# Reshaping a nanobody interface on a conserved protein from Tepidicaulis marinus

The surface covered by the starting nanobody had three parts: a largely nonpolar patch near the target's N-terminus, an exposed β-strand, and an adjoining helical face bearing both hydrophobic and charged side chains. The target was a conserved protein from Tepidicaulis marinus. All structures and binding effects described here were inferred by computation rather than observed.

Target sequence: MKTLNVRVTSRAGVKAGVLKAMKNAQSGKKVGAKPLLTFSSYEDMHRVLAPARLQIVAALAGKGALSIREVARRLGRDVKGVHTDITRLINAGVIDRTEEGVSFPYDQLHMEVDIGAAA

Starting nanobody: EVQLVESGGGLVQPGGSLRLSCAASGHTFSINFMGWYRQAPGKGRELVAGILTSDGSTGYADSVKGRFTISRDNAKNTLYLQMNSLRPEDTAVYYCAFNRISKVDDIPVQLSMWGQGTLVTVSS

The two are predicted to dock like this:
Amino acid sequence: MKTLNVRVTSRAGVKAGVLKAMKNAQSGKKVGAKPLLTFSSYEDMHRVLAPARLQIVAALAGKGALSIREVARRLGRDVKGVHTDITRLINAGVIDRTEEGVSFPYDQLHMEVDIGAAA
Amino acid sequence: EVQLVESGGGLVQPGGSLRLSCAASGHTFSINFMGWYRQAPGKGRELVAGILTSDGSTGYADSVKGRFTISRDNAKNTLYLQMNSLRPEDTAVYYCAFNRISKVDDIPVQLSMWGQGTLVTVSS
């Protein structure tokens, strides 16, 4: 099962030496690396992965490649709006554009958000 | 789909050398750092070496300093690891990783991407 992990951490974007940057980009320690999408705040994550955009991810999961028009048709949404959301998701690295259309190359998207006392 | 493909692994005797390569297929994107990690049997993944793309600065784990050299070819988006004076404890699966950075509506987004690994075995 291939999973795109999403994490919110205050360390995202912090200037650091290369080894610290590499440590902060790890997800998992023992078995295989999983892709990790990182945001510096919950607000940033919510703006990029808004509910309407997550519906696009859900529509693509397990479906291979679909055209943008087909995604819009399945969601009952305006093609222009879906095109904009897909462009944003491609720029974020969440979905891929291929010659056959757009696809979500994972089985699932997993989000973890830790809310606690400020350090 | 962007894929990272490692190559250059194999079996080598102690004291030998290998050169690992990692190429990104698919296309160009903004990368803020690249690096090599390794995972030996029964151990967690450890850092080996990395490069920051902004200034070309490098970092190495203490266990490989003086023996390994990381480099890249910006024109081809290819990362290398020259491994000299190899020891049995260097035996591991070696993974390359690229950290892609982009902006979505002025929001910075980072995505770590990983290859599938190439096996290096150092044994007499």
């Amino acid at each position: 099962m291939k999973t795109l992990n999403v994490r919110v951490t205050s360390r995202a974007g912090v200037k650091a030496g290369v080894l610290k940057a590499m440590k902060n980009a790890q997800s998992g320690k023992k078995v295989g690396a999983k892709p990790l999408l990182t945001f510096s705040s919950y607000e940033d994550m919510h703006r990029v992965l808004a509910p309407a955009r997550l519906q696009i991810v859900a529509a693509l999961a397990g479906k291979g490649a679909l055209s943008i028009r087909e995604v819009a048709r399945r969601l009952g949404r305006d093609v222009k709006g879906v095109h904009t959301d897909i462009t944003r998701l491609i720029n974020a690295g969440v979905i891929d554009r291929t010659e056959e259309g757009v696809s979500f190359p994972y089985d699932q998207l997993h989000m973890e958000v830790d809310i606690g006392a400020a350090a | 789909e962007v894929q990272l493909v490692e190559s250059g692994g194999g079996l080598v005797q102690p004291g030998g050398s290998l050169r690992l390569s990692c190429a990104a297929s698919g296309h160009t994107f903004s990368i803020n750092f690249m690096g090599w990690y390794r995972q030996a049997p029964g151990k967690g993944r450890e850092l080996v070496a990395g490069i920051l793309t902004s200034d070309g600065s490098t970092g190495y784990a203490d266990s490989v300093k003086g023996r390994f050299t990381i480099s890249r070819d910006n024109a081809k988006n290819t990362l290398y690891l020259q491994m000299n004076s190899l020891r049995p404890e260097d035996t591991a699966v070696y993974y390359c990783a690229f950290n892609r950075i982009s902006k979505v509506d002025d929001i910075p987004v980072q995505l770590s991407m990983w290859g599938q690994g190439t096996l290096v075995t150092v044994s007499s």

Residues are numbered sequentially along each chain, without an antibody numbering scheme. The binder's CDR1, CDR2 and framework covered the patch around target V18 and M22. Its CDR3 paired with the strand at target L36 and T38 and reached the helices bearing target V48 and R88. Each mutant was made from the best design so far, called the incumbent, and compared with it. Replacements always refer to the binder.

## 1. F33Y+M34R+V104G

The model suggested that F33Y+M34R+V104G left affinity for the target far lower than before. Binder F33 in CDR1 had rested on target A21, M22 and A25, its neighbor M34 had grazed target M22, and V104 in CDR3 had nestled among target V48, R88, N91 and A92. The mutant had no reliable pose. Added polarity near a nonpolar patch and loss of the valine side chain were both plausible causes.

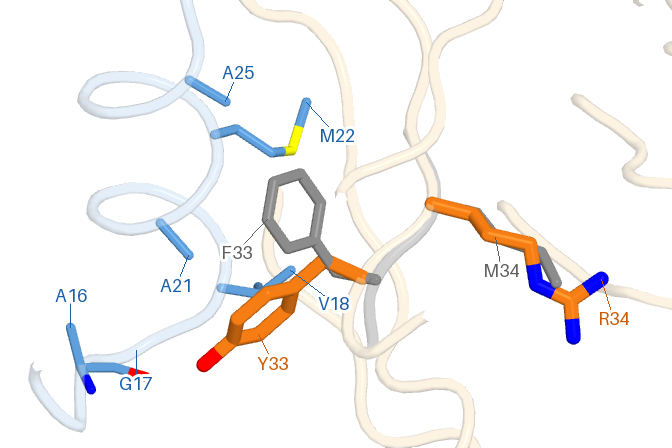
F33Y and M34R, overlaid on the earlier pose near target A21, M22 and A25, with old side chains gray, new ones orange and target residues blue. Throughout, dashed lines are the polar contacts of just the one model drawn; a bond that most other predictions lack is treated as absent in the text.

## 2. L52D+R100T+D105K

Following L52D+R100T+D105K, predicted affinity fell sharply relative to the incumbent. Binder L52 in CDR2 had packed against target V18. In CDR3, R100 had hydrogen-bonded to the backbone of target I90 and N91, and D105 had formed salt bridges with target R53 and R88. No dependable complex emerged, but a lysine facing those arginines would be expected to turn attraction into repulsion.

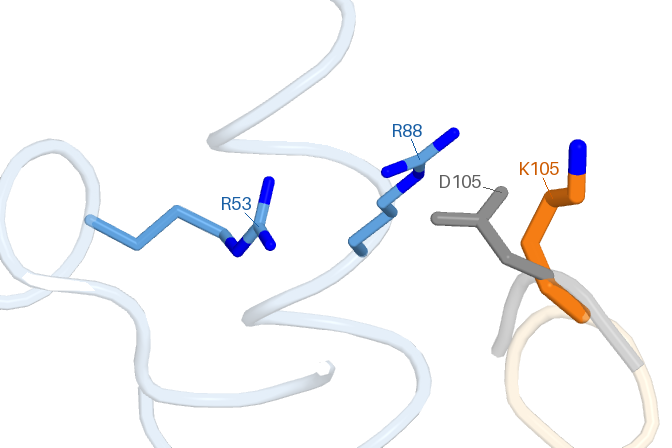
D105K beside target R53 and R88.

## 3. G35V+L52T+S102E

Against the target, the G35V+L52T+S102E form was predicted to perform much worse than the incumbent. Binder G35 in CDR1 had lain at the fringe of target M22, and S102 in CDR3 had hydrogen-bonded to the backbone of target N91. The mutant could not be placed with confidence. Glutamate cannot donate a hydrogen bond as serine does, and threonine offered target V18 less nonpolar surface than leucine, though neither effect was isolated.

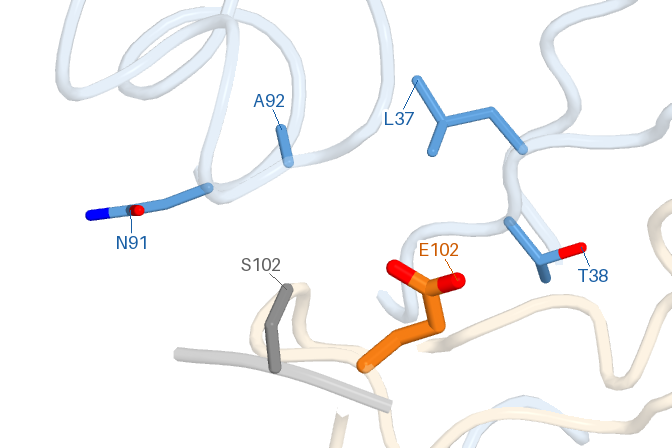
S102E overlaid on the earlier pose, near target L37, T38, N91 and A92.

## 4. N99I+R100G+V109I

For N99I+R100G+V109I, computed binding deteriorated greatly relative to the incumbent. Within the binder's CDR3, N99 had only brushed target A25, whereas V109 had fitted against target L37, F39 and A92. Isoleucine might have crowded that site, and glycine at 100 might have loosened the loop while removing the arginine's hydrogen bonds. Without a credible pose, these remained conjectures.

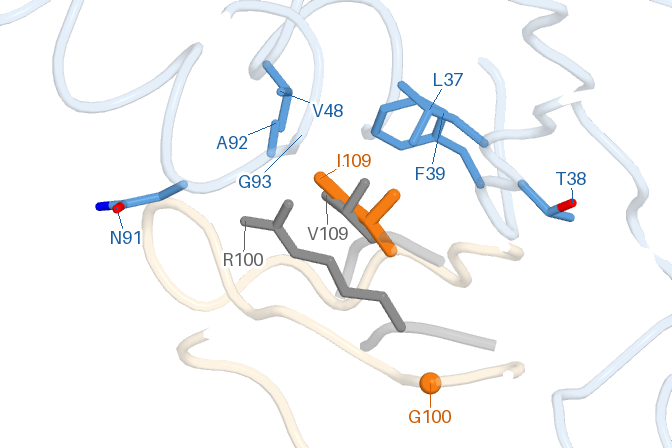
V109I and R100G with target L37, F39, N91 and A92.

## 5. L52Y+D105S+S112F

The L52Y+D105S+S112F mutant was predicted to engage the target far less strongly than the incumbent did. In a shifted pose, binder Y52 packed on target K15, V18 and L19 and hydrogen-bonded to the K15 backbone. Binder S105, however, hardly reached target R88, and the salt bridges were gone.

Binder F112 in CDR3 kept the backbone pairing with target L36 but lacked the serine's additional hydrogen bonds to target A25 and L36. Framework Y37 also lost its hold on target M22. The tyrosine's new contacts apparently did not compensate.

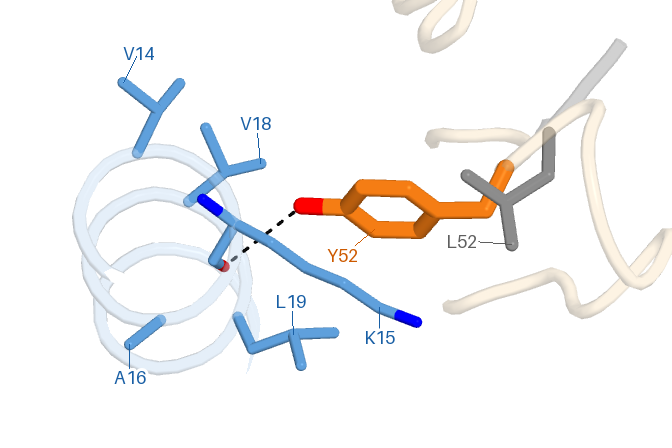
L52Y beside target K15, V18 and L19.

## 6. G35L+L52W+D105R

The model suggested that G35L+L52W+D105R left affinity far below the incumbent's. Bulky side chains replaced binder G35 near target M22 and binder L52 on target V18, while a positive charge replaced the partner of target R53 and R88. Crowding or repulsion could have been responsible, but no trustworthy pose was available to distinguish them.

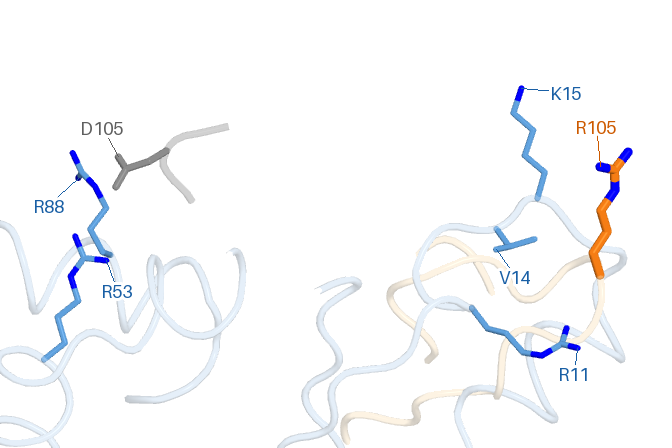
D105R overlaid on the earlier pose, with target R53 and R88 among the residues drawn.

## 7. T58M+I107L+P108V

Following T58M+I107L+P108V, expected affinity decreased steeply from that of the incumbent. Binder T58 in CDR2 and P108 in CDR3 had only skimmed target V18 and F39, respectively. Binder I107 had been more firmly seated, against target D44, R47 and V48. Leucine is similarly hydrophobic but branches differently, so a shape mismatch was possible. The mutant's position was too uncertain to confirm this.

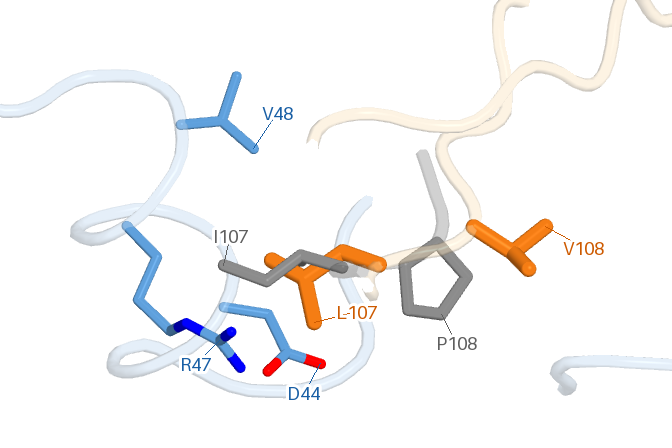
I107L and P108V with target D44, R47 and V48.

## 8. F29L+G50Y+R100Y

Against the target, the F29L+G50Y+R100Y form was predicted to perform better than the incumbent. Binder G50 in CDR2 had scarcely reached target V18 and M22, whereas Y50 packed on target L19. In CDR1, L29 lightly touched target residues 90–93, where F29 had made no steady contact. Binder Y100 gave up the arginine's hydrogen bonds and found no lasting partner, so those bonds were dispensable in this combination.

Elsewhere, binder E1 gained a salt bridge with target K2 and a backbone hydrogen bond to target D96. Binder N32 settled on target V18, while F33 left target A21 and A25. New nonpolar packing may have helped, but no single replacement could be credited. All three were carried forward in the new incumbent.

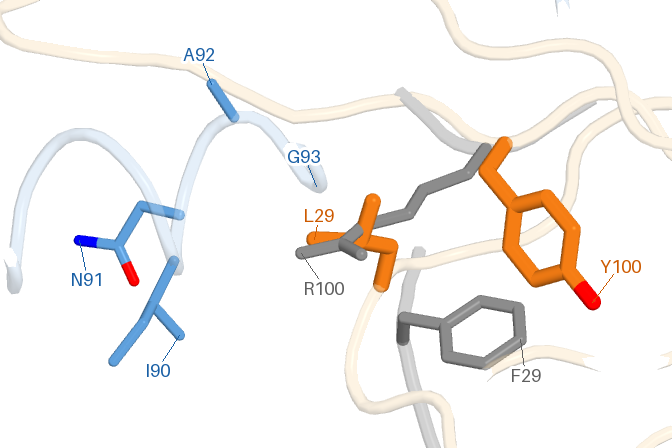
R100Y and F29L near target I90, N91, A92 and G93.

## 9. Y50F+S102H+V104F

For Y50F+S102H+V104F, predicted binding deteriorated markedly relative to the incumbent. Binder F50 still packed on target L19. H102 exchanged the serine's hydrogen bond to target N91 for packing on target A92 and G93, and F104 reached target R53 but lost N91. The pose shifted, and binder E1 lost its contacts with target K2, D96 and P105. The larger CDR3 side chains may have displaced the binder.

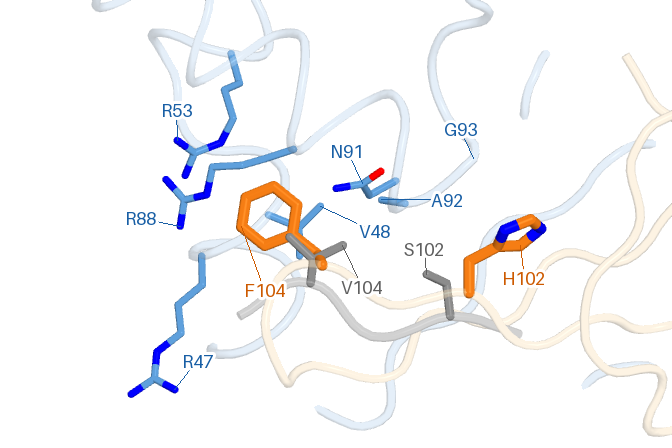
V104F and S102H among target V48, R53, R88, N91 and A92.

## 10. F33L+P108L+S112A

In the computation, the F33L+P108L+S112A mutant engaged the target much less strongly than the incumbent did. Binder L33 preserved the packing on target V18 and M22, but L108 lost the proline's light contact with target F39 and S40. Binder A112 retained neither the serine's packing on target M22 nor its backbone pairing with target L36. The pose moved and binder E1 again lost its partners. Since alanine can form the same backbone bonds, the lost pairing probably reflected a displaced loop.

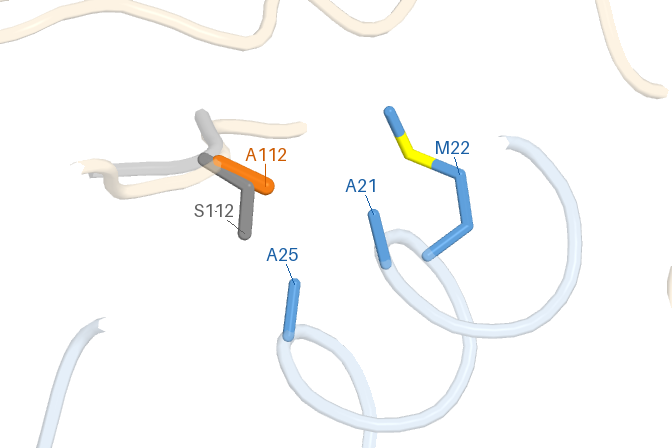
S112A near target A21, M22 and A25, with the old binder overlaid on the new pose.

## 11. D105W+L111V+S112G

The model suggested that D105W+L111V+S112G left affinity much lower than before, and it gave no convincing pose. Tryptophan removed the charge that paired with target R88. Valine shortened binder L111, which had packed on target L37, and glycine added flexibility where CDR3 paired with target L36. Both the helical and strand contacts may therefore have suffered.

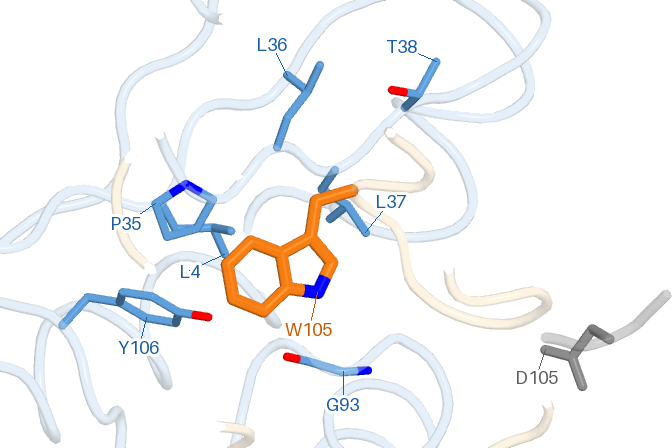
D105W overlaid on the earlier pose, with target L36, L37, T38 and G93 drawn.

## 12. N32V+F33M+N99W

Following N32V+F33M+N99W, computed affinity dropped far below the incumbent's. Binder M33 and W99 both packed on target V18 and M22, as their predecessors had, while V32 retained only a glancing contact with target V18. Binder Y50 gained target M22, but binder L47 lost target K23 and binder S112 lost target M22. These modest changes did not explain the size of the decline.

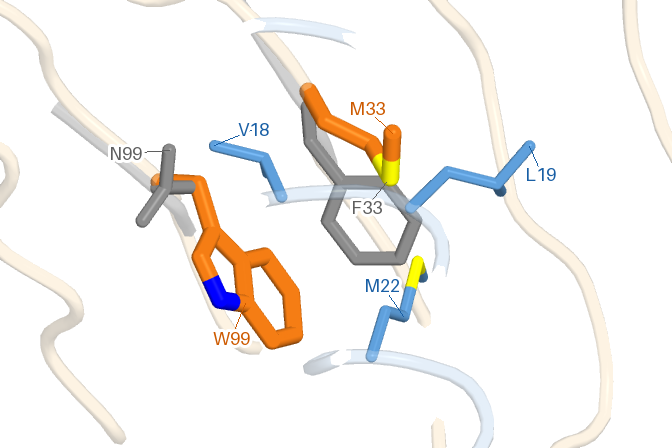
F33M and N99W against target V18, L19 and M22.

## 13. S102G+V104G+P108I

Against the target, the S102G+V104G+P108I form was expected to perform far worse than the incumbent. It removed the binder's serine hydrogen bond to target N91, its valine packing among target V48, R88, N91 and A92, and the proline's restraint on CDR3. No well-defined pose resulted. As in mutant 1, glycine at 104 presumably left a packing site empty.

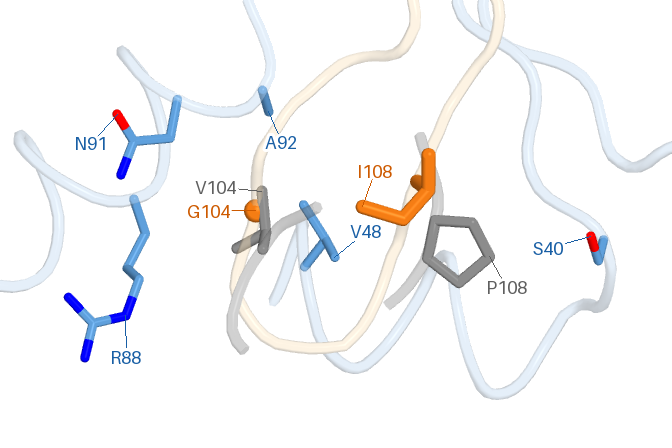
V104G and P108I overlaid on the earlier pose, near target S40, V48, R88 and A92.

## 14. I107N+S112F+M113Y

For I107N+S112F+M113Y, predicted binding deteriorated relative to the incumbent. The binder adopted a different pose, in which N107 no longer held target D44, R47 and V48, and Y113 lacked the methionine's packing on target P35. Binder F112 lay on target A21, M22 and A25 but did not pair with target L36. The aromatic contact seemed insufficient to offset the losses along CDR3.

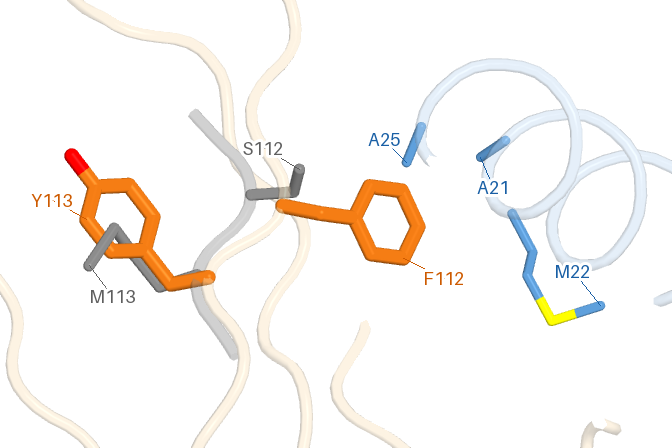
S112F and M113Y near target A21, M22 and A25, with the old binder overlaid on the new pose.

## 15. L29F+N32I+S112D

The L29F+N32I+S112D mutant was predicted to engage the target far less strongly than the incumbent did. It restored the binder's original F29, altered N32 where it met target V18, and introduced a carboxylate near target M22 and L36. Burying a charge in these nonpolar surroundings would probably be costly, although the pose was too doubtful to show it.

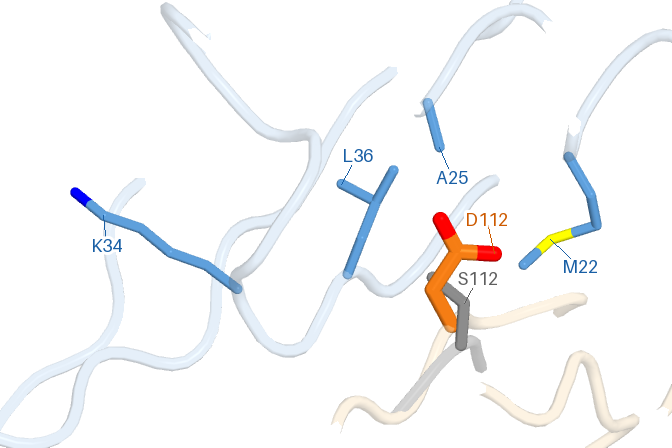
S112D overlaid on the earlier pose, near target M22, A25, K34 and L36.

## 16. S102G+P108V+S112W

The model suggested that S102G+P108V+S112W left affinity higher than before. Binder W112 kept the backbone pairing with target L36 and packed on target V18 and L36, where the serine had touched M22. Binder G102 lost the serine's hydrogen bond to target N91, but neighboring K103 formed a backbone bond to that residue. Binder V108 made no steady contact.

Binder L52 gained target K15, while binder N32 lost its packing on target V18, F33 its packing on target M22, and Y37 its hydrogen bond to target M22. The indole may have helped by bridging the strand and the nonpolar patch. Bulk alone was not an adequate explanation, since both S112F mutants had fared worse. S102G and P108V had also appeared in poorer mutants, so the gain could be assigned only to the combination, which became the incumbent.

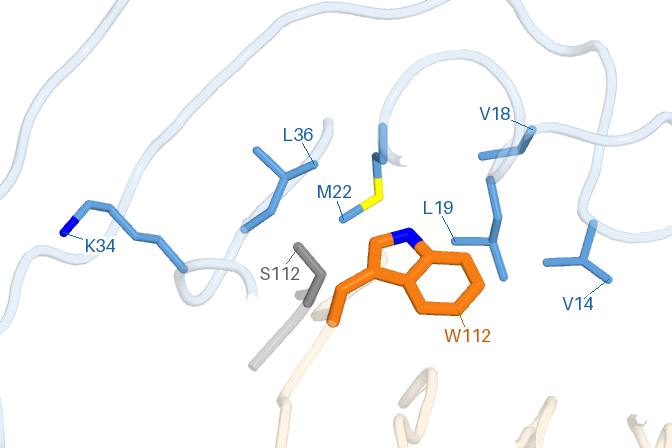
S112W among target V18, L19, M22 and L36.

## The resulting design and the target's preferences

Mutant 16 was the best design overall, carrying F29L+G50Y+R100Y+S102G+P108V+S112W. Its predicted binding was far better than that of the starting nanobody, and its interface was modelled with confidence.

Final nanobody: EVQLVESGGGLVQPGGSLRLSCAASGHTLSINFMGWYRQAPGKGRELVAYILTSDGSTGYADSVKGRFTISRDNAKNTLYLQMNSLRPEDTAVYYCAFNYIGKVDDIVVQLWMWGQGTLVTVSS

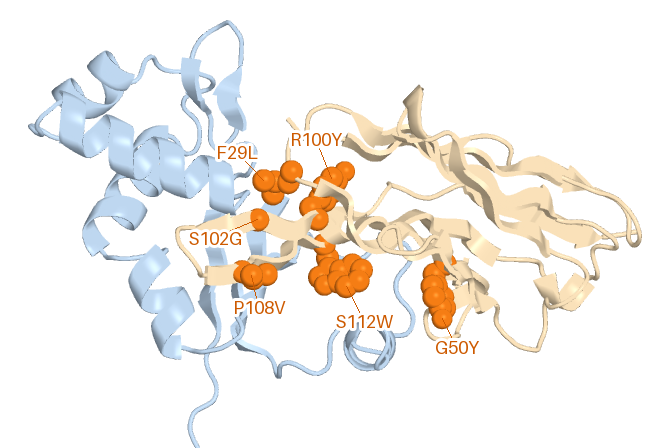
The final complex, with the target pale blue, the binder pale orange and side chains that differ from the start shown as orange spheres.

The predictions favored an interface carried mainly by CDR3. Along the strand, binder Q110 and W112 paired backbone to backbone with target T38 and L36. Nonpolar side chains flanked these bonds: binder V109 and L111 on target L37, W112 on target V18 and L36, M113 on target P35, and framework W114 on target A33.

On the helical face, the favored arrangement was a compact valine at binder 104, isoleucine at 107 and an acidic residue at 105 opposite target R88, with the backbone of binder K103 bonded to target N91. At the margins, binder L29 packed on target N91, while binder L52 and D55 met target K15 through packing and a salt bridge.

Because replacements were always tested together, the cautions remained inferences. The predictions argued against removing or reversing the charge at binder 105, using glycine or phenylalanine at 104, replacing L52 or I107, and placing a charge at 112. They favored added hydrophobic packing that left the CDR3 strand pairing and the salt bridge to target R88 intact.